Side-chain substitutions in a minibinder for a 2Fe-2S ferredoxin

The target is a 2Fe-2S ferredoxin from a Bacillota bacterium, or possibly one domain of it: MKSLDDLKKIKERAQAMTELREGTEETRMVVGMGTCGIAAGARDTLAAVMDEVNTRNLRHIAVTQTGCIGLCEYEPIMSVTRHGEPKVTYGRVTPEKARQIIASHVVNGQVVGDLVISSK

The starting binder is a helical minibinder of 91 residues: SRREREILDRFFLGLFFFLETFEQALELLRRGEGDREELIDFLIESMEDQMRKYDRVEDIIRRVEFADHEREMLRRFDRHRRDYDRLRRNR

A model of the two together, with the target as the first chain:
């Protein structure tokens, strides 16, 4: 359970994040929030993404949510698209793995190959 | 439209974090943990801020079809208006 001070910080960072202008984003992250994803922990994954982006003070990041992708066995699903690069889709993305993906792929440009899934 | 979808994506990201923080603050209040007056102020201010954001996109919301998770977030937001109303009356 987070304290009120922690909750205030989360609110302030989320407000700053949602006020960013469109078209300034260099990297887009999308978390799947379909029924299967939510049951598998996608809310915690999204919260971890935002916390990591804020903690690292990453700028020019767009974070969004999407519905069911049809790959329930791989939920929670998260995709990363760096500007000018192909979209990479990751599966079974726990909060810890989301932070790893941010550090390796979003920050350093190195895809986390072990977590990449292919669609069927 | 695409522009309207982008506006809504921002609204729903904000709504996600509003719900996360509002619900946890409500739980702290129910458990009697932390400063009661500060929690109530936070809950009231947070809801009023989110209602202003909703007002700015209400016309779009009436015209767009939503994914199930978006509809559920809107239902949760609606339910919490009742908690807000009670807190507001008690100041």
């Amino acid at each position: 359970m987070k304290s009120l001070d922690d909750l205030k910080k989360i609110k302030e960072r989320a407000q700053a994040m949602t006020e960013l202008r469109e078209g300034t984003e260099e990297t887009r992250m999308v978390v799947g929030m379909g029924t299967c994803g939510i049951a598998a922990g996608a809310r915690d994954t999204l919260a971890a993404v935002m916390d990591e982006v804020n903690t690292r003070n990453l700028r020019h990041i767009a974070v969004t949510q999407t519905g069911c992708i049809g790959l329930c066995e791989y939920e929670p699903i998260m995709s990363v698209t760096r500007h000018g690069e192909p979209k990479v889709t990751y599966g079974r993305v726990t909060p810890e793995k989301a932070r790893q993906i941010i550090a390796s792929h979003v920050v350093n440009g190195q895809v986390v190959g072990d977590l990449v899934i292919s669609s069927k | 439209s695409r522009r309207e979808r982008e506006i809504l994506d921002r609204f729903f990201l904000g709504l996600f974090f509003f719900l996360e923080t509002f619900e946890q603050a409500l739980e702290l209040l129910r458990r009697g943990e932390g400063d009661r007056e500060e929690l109530i102020d936070f809950l009231i201010e947070s809801m009023e801020d989110q209602m202003r954001k909703y007002d700015r996109v209400e016309d779009i919301i009436r015209r767009v079809e939503f994914a199930d998770h978006e509809r559920e977030m809107l239902r949760r937001f609606d339910r919490h208006r009742r908690d807000y109303d009670r807190l507001r009356r008690n100041r």

The site takes in the target's helical N-terminal stretch, including Leu4, Leu7 and Lys11, a helix bearing Arg43, Leu46 and Met50, and a strand from Val63 to Thr66, with Met33 nearby. All structures and outcomes here are computed predictions, not measurements, and real binding may differ. Each trial alters the best design so far, called the template, and is compared with it. Substitutions are always in the binder.

What happens with asparagine in place of Leu13, tyrosine in place of Ala25 and valine in place of Phe42? Predicted affinity falls sharply. In the template, Leu13 on helix 1 rests against the target's Thr18, Met50 and Val63, Phe42 on helix 2 covers the target's Leu4, Leu7, Lys8 and Lys11, and Ala25 only grazes that same Leu7. The variant cannot be placed reliably on the target. Making one hydrophobic anchor polar and shrinking another are plausible causes, though the bulky tyrosine may share the blame.

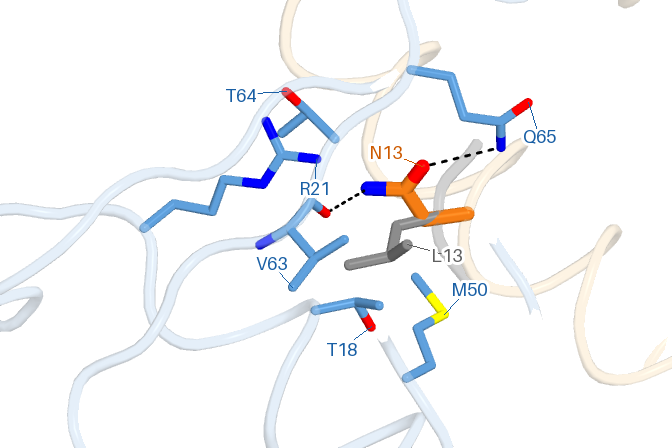
Asparagine in place of Leu13, with the old side chain gray, the new one orange and target residues, including Thr18, Met50 and Val63, blue. Throughout, dashed lines are the polar contacts of just the one model drawn; the text counts only contacts that most of the models share.

How does the binder fare with tyrosine in place of Leu28? The modelled interaction is about as strong as before, and the template stays. Leu28, late in helix 1, lies against the target's Met1 and Ser3. Tyrosine keeps both, reaches the target's Lys2 and Leu7, and forms a hydrogen bond to the backbone of that lysine. These extra contacts bring no evident benefit, perhaps because a chain end is a mobile partner.

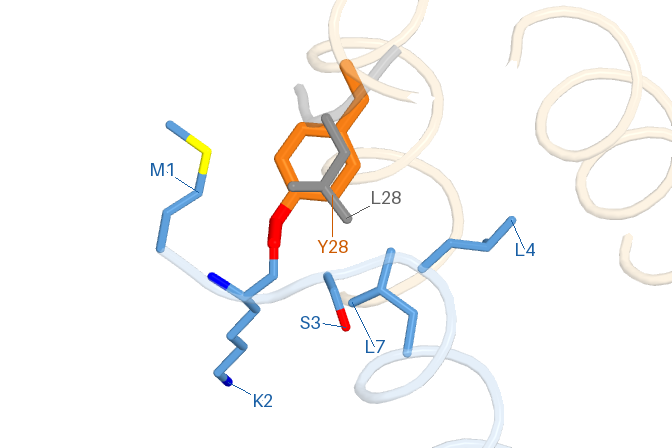
Tyrosine in place of Leu28, beside target residues Met1, Lys2, Ser3 and Leu7.

What follows from glutamine in place of Leu13, glutamine in place of Glu38 and lysine in place of Glu45? The design is far less likely to bind, by the model, and no dependable arrangement of the complex emerges. The two helix 2 glutamates only brush the target's Leu4 and Lys11, respectively. Suspicion falls mainly on position 13, where an amide again replaces the leucine facing the target's Met50 and Val63, although the new lysine could also repel the target's Lys11.

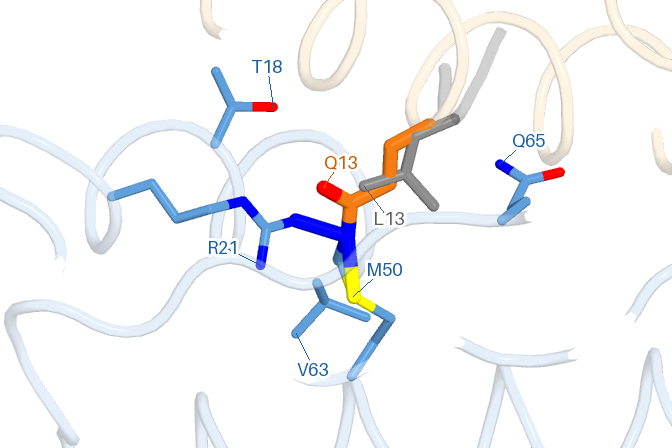
Glutamine in place of Leu13, near target residues Thr18, Met50 and Val63.

What does leucine in place of Phe42 do? Predicted affinity falls. The ring spans the target's Leu4, Leu7, Lys8 and Lys11, whereas leucine scarcely reaches Leu7 and Lys11. Binder Leu13 also loses the target's Thr18. New contacts from binder Glu38 and Glu45, including a salt bridge from the latter to the target's Lys11, do not compensate. This surface appears to need the breadth of a ring as well as its hydrophobicity.

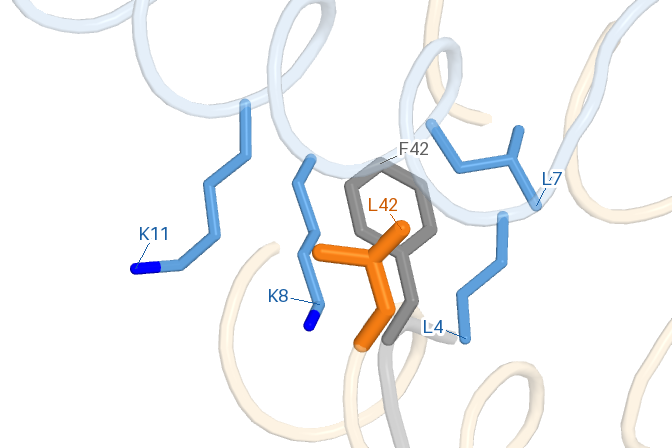
Leucine in place of Phe42, with target residues Leu4, Leu7, Lys8 and Lys11.

What is the effect of arginine in place of Glu6, isoleucine in place of Leu39 and tyrosine in place of Arg76? Predicted affinity holds level, so none is kept. Position 6 trades a like-charge approach to the target's Glu22 for a salt bridge with its Glu25, but now sits near its Arg28. Isoleucine meets the target's Leu4 as leucine does. On helix 3, tyrosine removes a positive charge near the target's Arg43 without finding a lasting partner. Gains and losses may cancel, or each may be small.

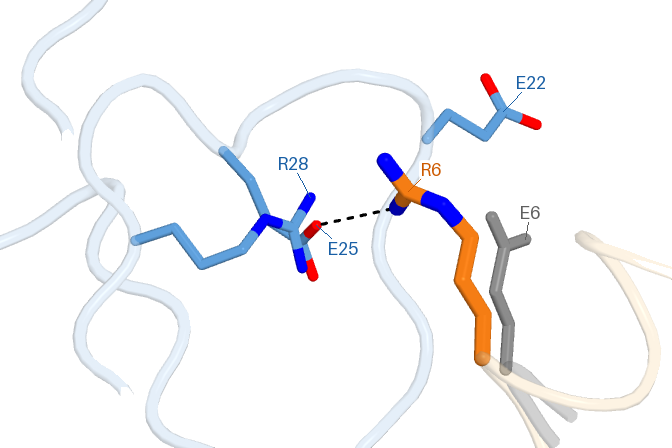
Arginine in place of Glu6, with target residues Glu22, Glu25 and Arg28.

How does the model respond to aspartate in place of Glu20? The design is about as likely to bind as the template, which is retained. Neither acid holds a consistent target contact from this helix 1 position, so shortening the side chain presumably costs little.

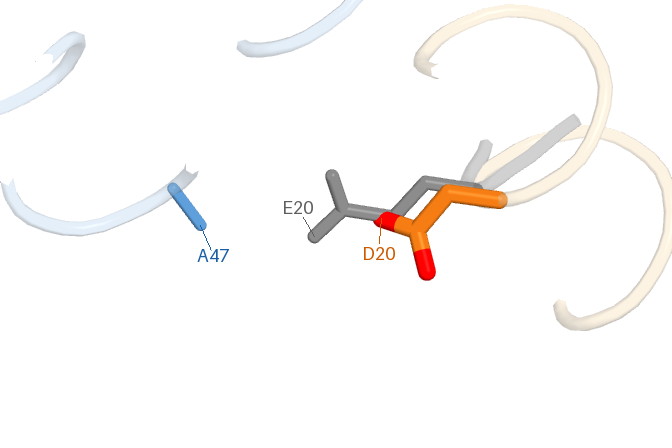
Aspartate in place of Glu20, shown with target residue Ala47.

What comes of isoleucine in place of Gln24? The modelled interaction is essentially unchanged, and glutamine stays. Both side chains lean from helix 1 onto the target's Leu7. Pairing two hydrophobic residues is often favorable, but here isoleucine gains no new partner.

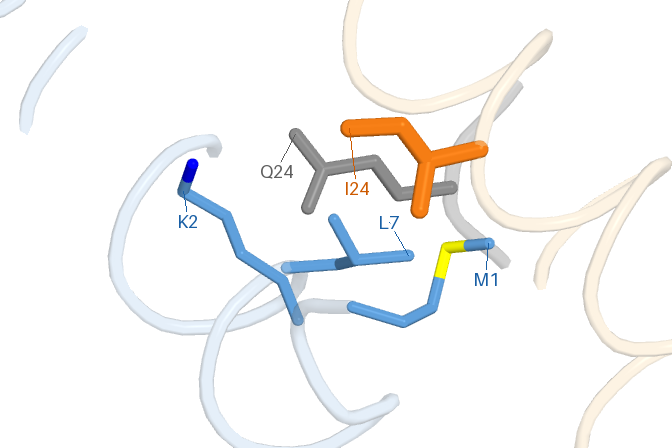
Isoleucine in place of Gln24, near target residues Met1, Lys2 and Leu7.

What about glycine in place of Glu38 with isoleucine in place of Glu45? Predicted affinity stays about the same, and the starting design remains the template. Position 38 still only skims the target's Leu4, and position 45 gives up a faint contact with the target's Lys11. Both glutamates seem peripheral to the interface.

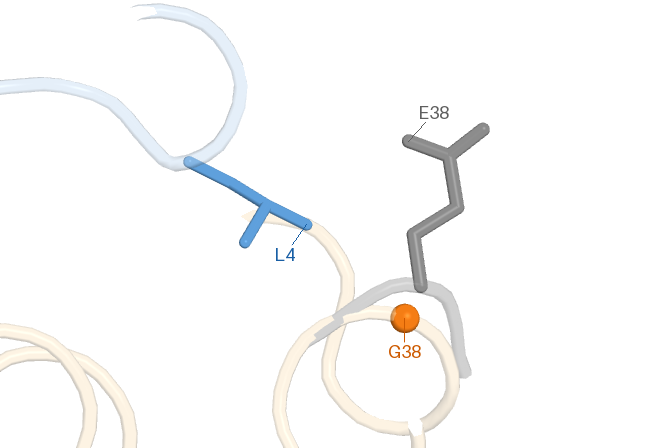
Glycine in place of Glu38, beside target residue Leu4.

What results from aspartate in place of Lys53 and phenylalanine in place of His69? The modelled interaction gets stronger, and this design becomes the template. His69 on helix 3 touches the target's Met33 and Thr66, and phenylalanine extends that contact to its Gln65 and Gly67. Position 53 on helix 2 loses a marginal contact with the target's Gln15, which now forms a hydrogen bond with binder Asp49. A larger, less polar ring plausibly suits the methionine and the adjoining strand, but the trial does not separate the two substitutions.

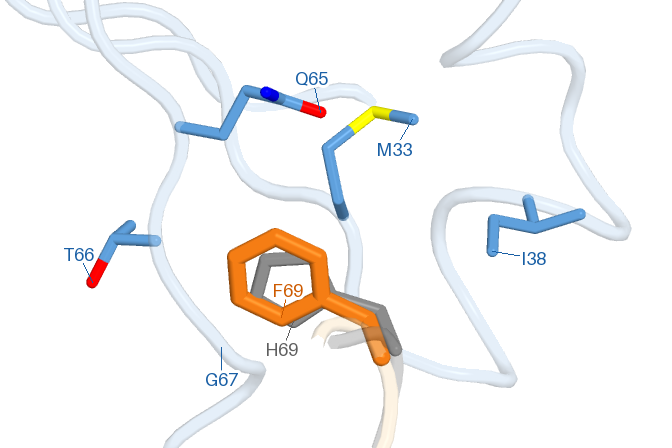
Phenylalanine in place of His69, with target residues Met33, Gln65, Thr66 and Gly67.

How do leucine in place of Phe12 and aspartate in place of Glu45 affect the design? It is less likely to bind, by the model. Position 12 on helix 1 keeps its backbone hydrogen bond to the target's Gln65, and position 45 remains at the fringe of the target's Lys11. The contacts do not explain the loss, and neither substitution is kept.

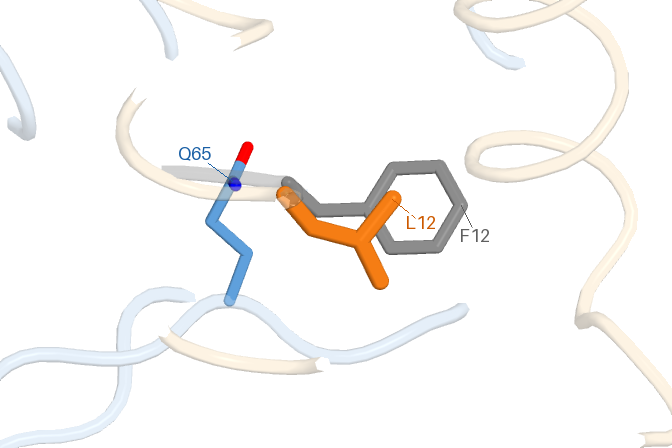
Leucine in place of Phe12, beside target residue Gln65.

What happens with alanine in place of Glu6, aspartate in place of Gln24 and aspartate in place of Glu72? Predicted affinity rises, and all three enter the template. Position 6 has no stable target contact on either side of this comparison, and position 24 still meets the target's Leu7. On helix 3, Asp72 just reaches the target's Arg43, whereas the glutamate has no regular partner. Attraction between these opposite charges may help, but the credit belongs to the set.

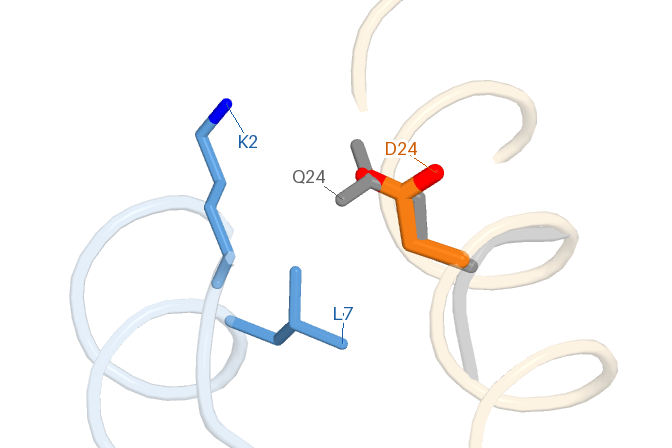
Aspartate in place of Gln24, near target residues Lys2 and Leu7.

Where do methionine in place of Asp9, histidine in place of Phe16 and leucine in place of Phe69 lead? The modelled interaction gets much weaker, with no trustworthy placement of the binder. In the template, Asp9 and Phe16 project from helix 1, the first onto the target's Thr64 and the second onto its Met33, Arg43 and Leu46. Binder Phe69 also touches that methionine. Making one ring more polar and removing the other probably disrupts a shared hydrophobic cluster, although position 9 may contribute.

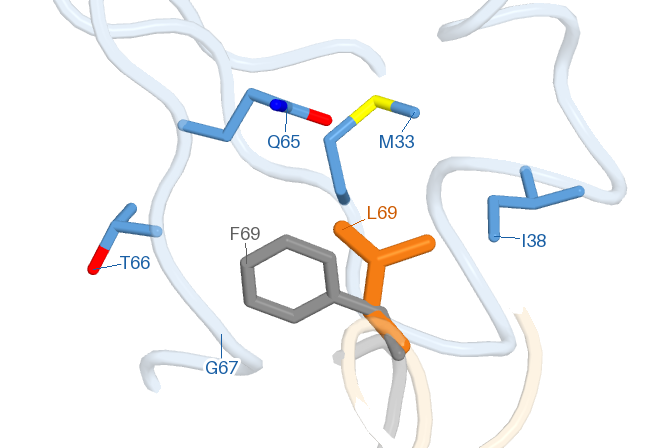
Leucine in place of Phe69, laid onto the earlier design's pose, with target residues Met33, Gln65, Thr66 and Gly67.

What is the outcome of methionine in place of Glu20, histidine in place of Phe69 and glutamate in place of Met73? Predicted affinity falls, leaving the template as it is. The new Met20 picks up the target's Ile10, but His69 lets go of the target's Gly67, and binder Leu13 loses the target's Val63. Position 73 on helix 3 grazes the target's Gln65 either way. The result fits a preference for phenylalanine at position 69 without proving it.

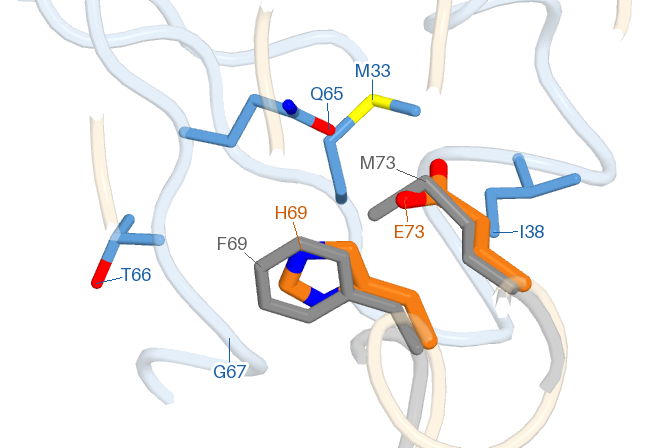
Histidine in place of Phe69 and glutamate in place of Met73, with target residues Met33, Gln65, Thr66 and Gly67.

What does glutamate in place of Met73 do alone? By the model, the design is more likely to bind, and it becomes the template. Both side chains make only glancing contact with the target's Gln65, and binder Asp9 loses the target's Thr64, so the contacts offer no clear reason for the gain. The preceding loss therefore probably involves Met20, His69 or both.

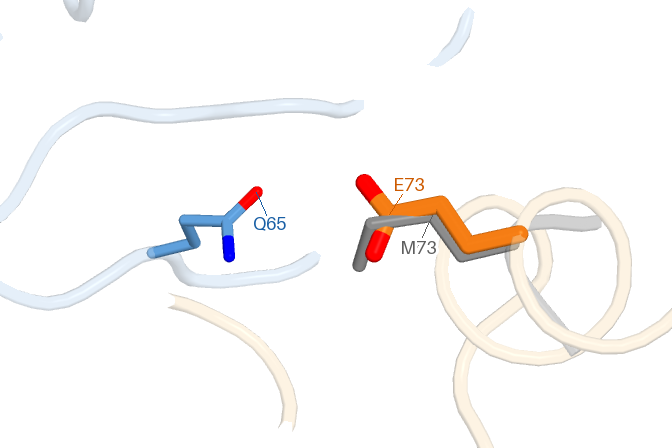
Glutamate in place of Met73, beside target residue Gln65.

How does isoleucine in place of Thr21 turn out? The modelled interaction gets weaker. Thr21 on helix 1 fits against the target's Leu7 and Ile10, and isoleucine reaches its Lys11 as well. Meanwhile, binder Ser46 stops packing against that lysine, and binder Leu28 loses the target's Met1. The larger side chain may crowd a close fit and shift contacts elsewhere.

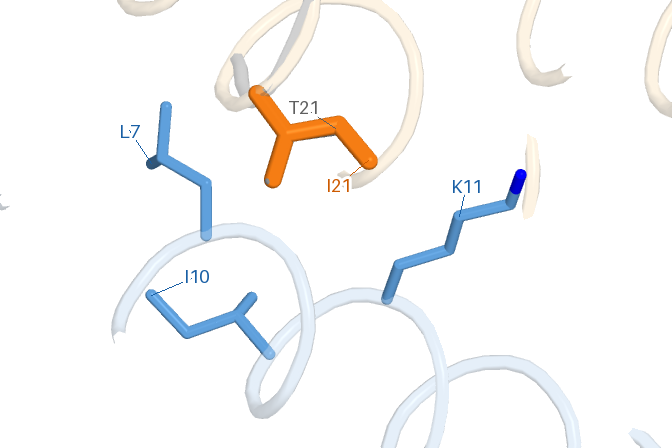
Isoleucine in place of Thr21, with target residues Leu7, Ile10 and Lys11.

What if isoleucine in place of Thr21 comes with methionine in place of Glu73 and glutamate in place of Arg79? Predicted affinity falls, and the template stands. Ile21 again adds the target's Lys11, position 73 stays at the edge of the target's Gln65, and position 79 on helix 3 has no persistent contact with either charge. Binder Asp9 regains the target's Thr64, while binder Leu13 loses the target's Val63. The single substitutions suggest that both Ile21 and Met73 cost something, leaving the effect of Glu79 unknown.

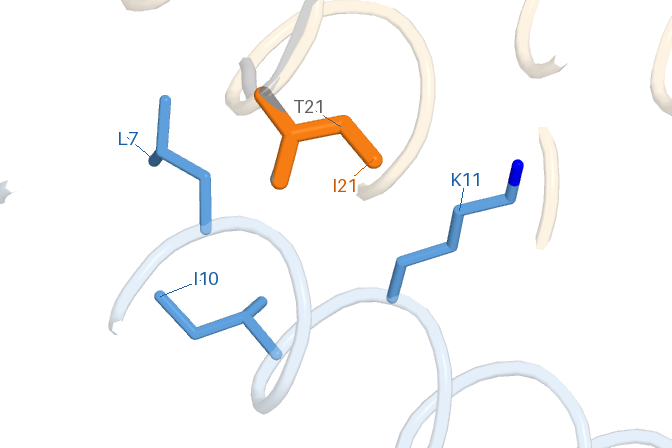
Isoleucine in place of Thr21 in the combined variant, with target residues Leu7, Ile10 and Lys11.

The best design overall carries Ala6, Asp24, Asp53, Phe69, Asp72 and Glu73. Its interface is confidently modelled, and its predicted affinity is far above that of the start: SRRERAILDRFFLGLFFFLETFEDALELLRRGEGDREELIDFLIESMEDQMRDYDRVEDIIRRVEFADFERDELRRFDRHRRDYDRLRRNR

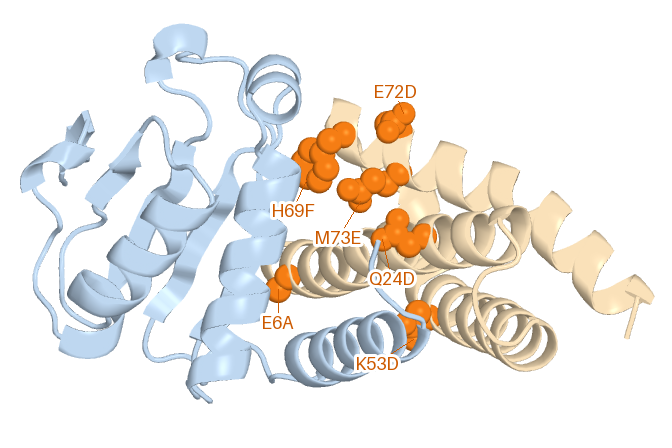
The final complex, with the target pale blue, the binder pale orange and side chains that differ from the start as orange spheres.

The predictions favor a binder with hydrophobic anchors across the site. Leu13 covers the target's Met17, Thr18, Met50 and Val63, and Phe17 covers its Ala14, Leu46, Ala47 and Met50. Binder Phe16 and Phe69 share the target's Met33, while Phe42 spreads a broad ring over its N-terminal helix. Against the target's Leu7 and Ile10, compact threonine is preferred to isoleucine at position 21. Polar partners complete the modelled interface: binder Ser46 and Asp49 form a hydrogen bond and a salt bridge with the target's Lys11, and binder Asp72 forms a salt bridge with the target's Arg43. Glutamate is favored over methionine at position 73.

The predictions disfavor a smaller aliphatic side chain at position 42 and, on the evidence of combined substitutions only, polar residues at position 13 or loss of the phenylalanines at 12, 16 and 69. Positions 24, 28, 38 and 39 appear more tolerant, but extra hydrophobicity at 24 or extra contact from 28 brings no predicted gain.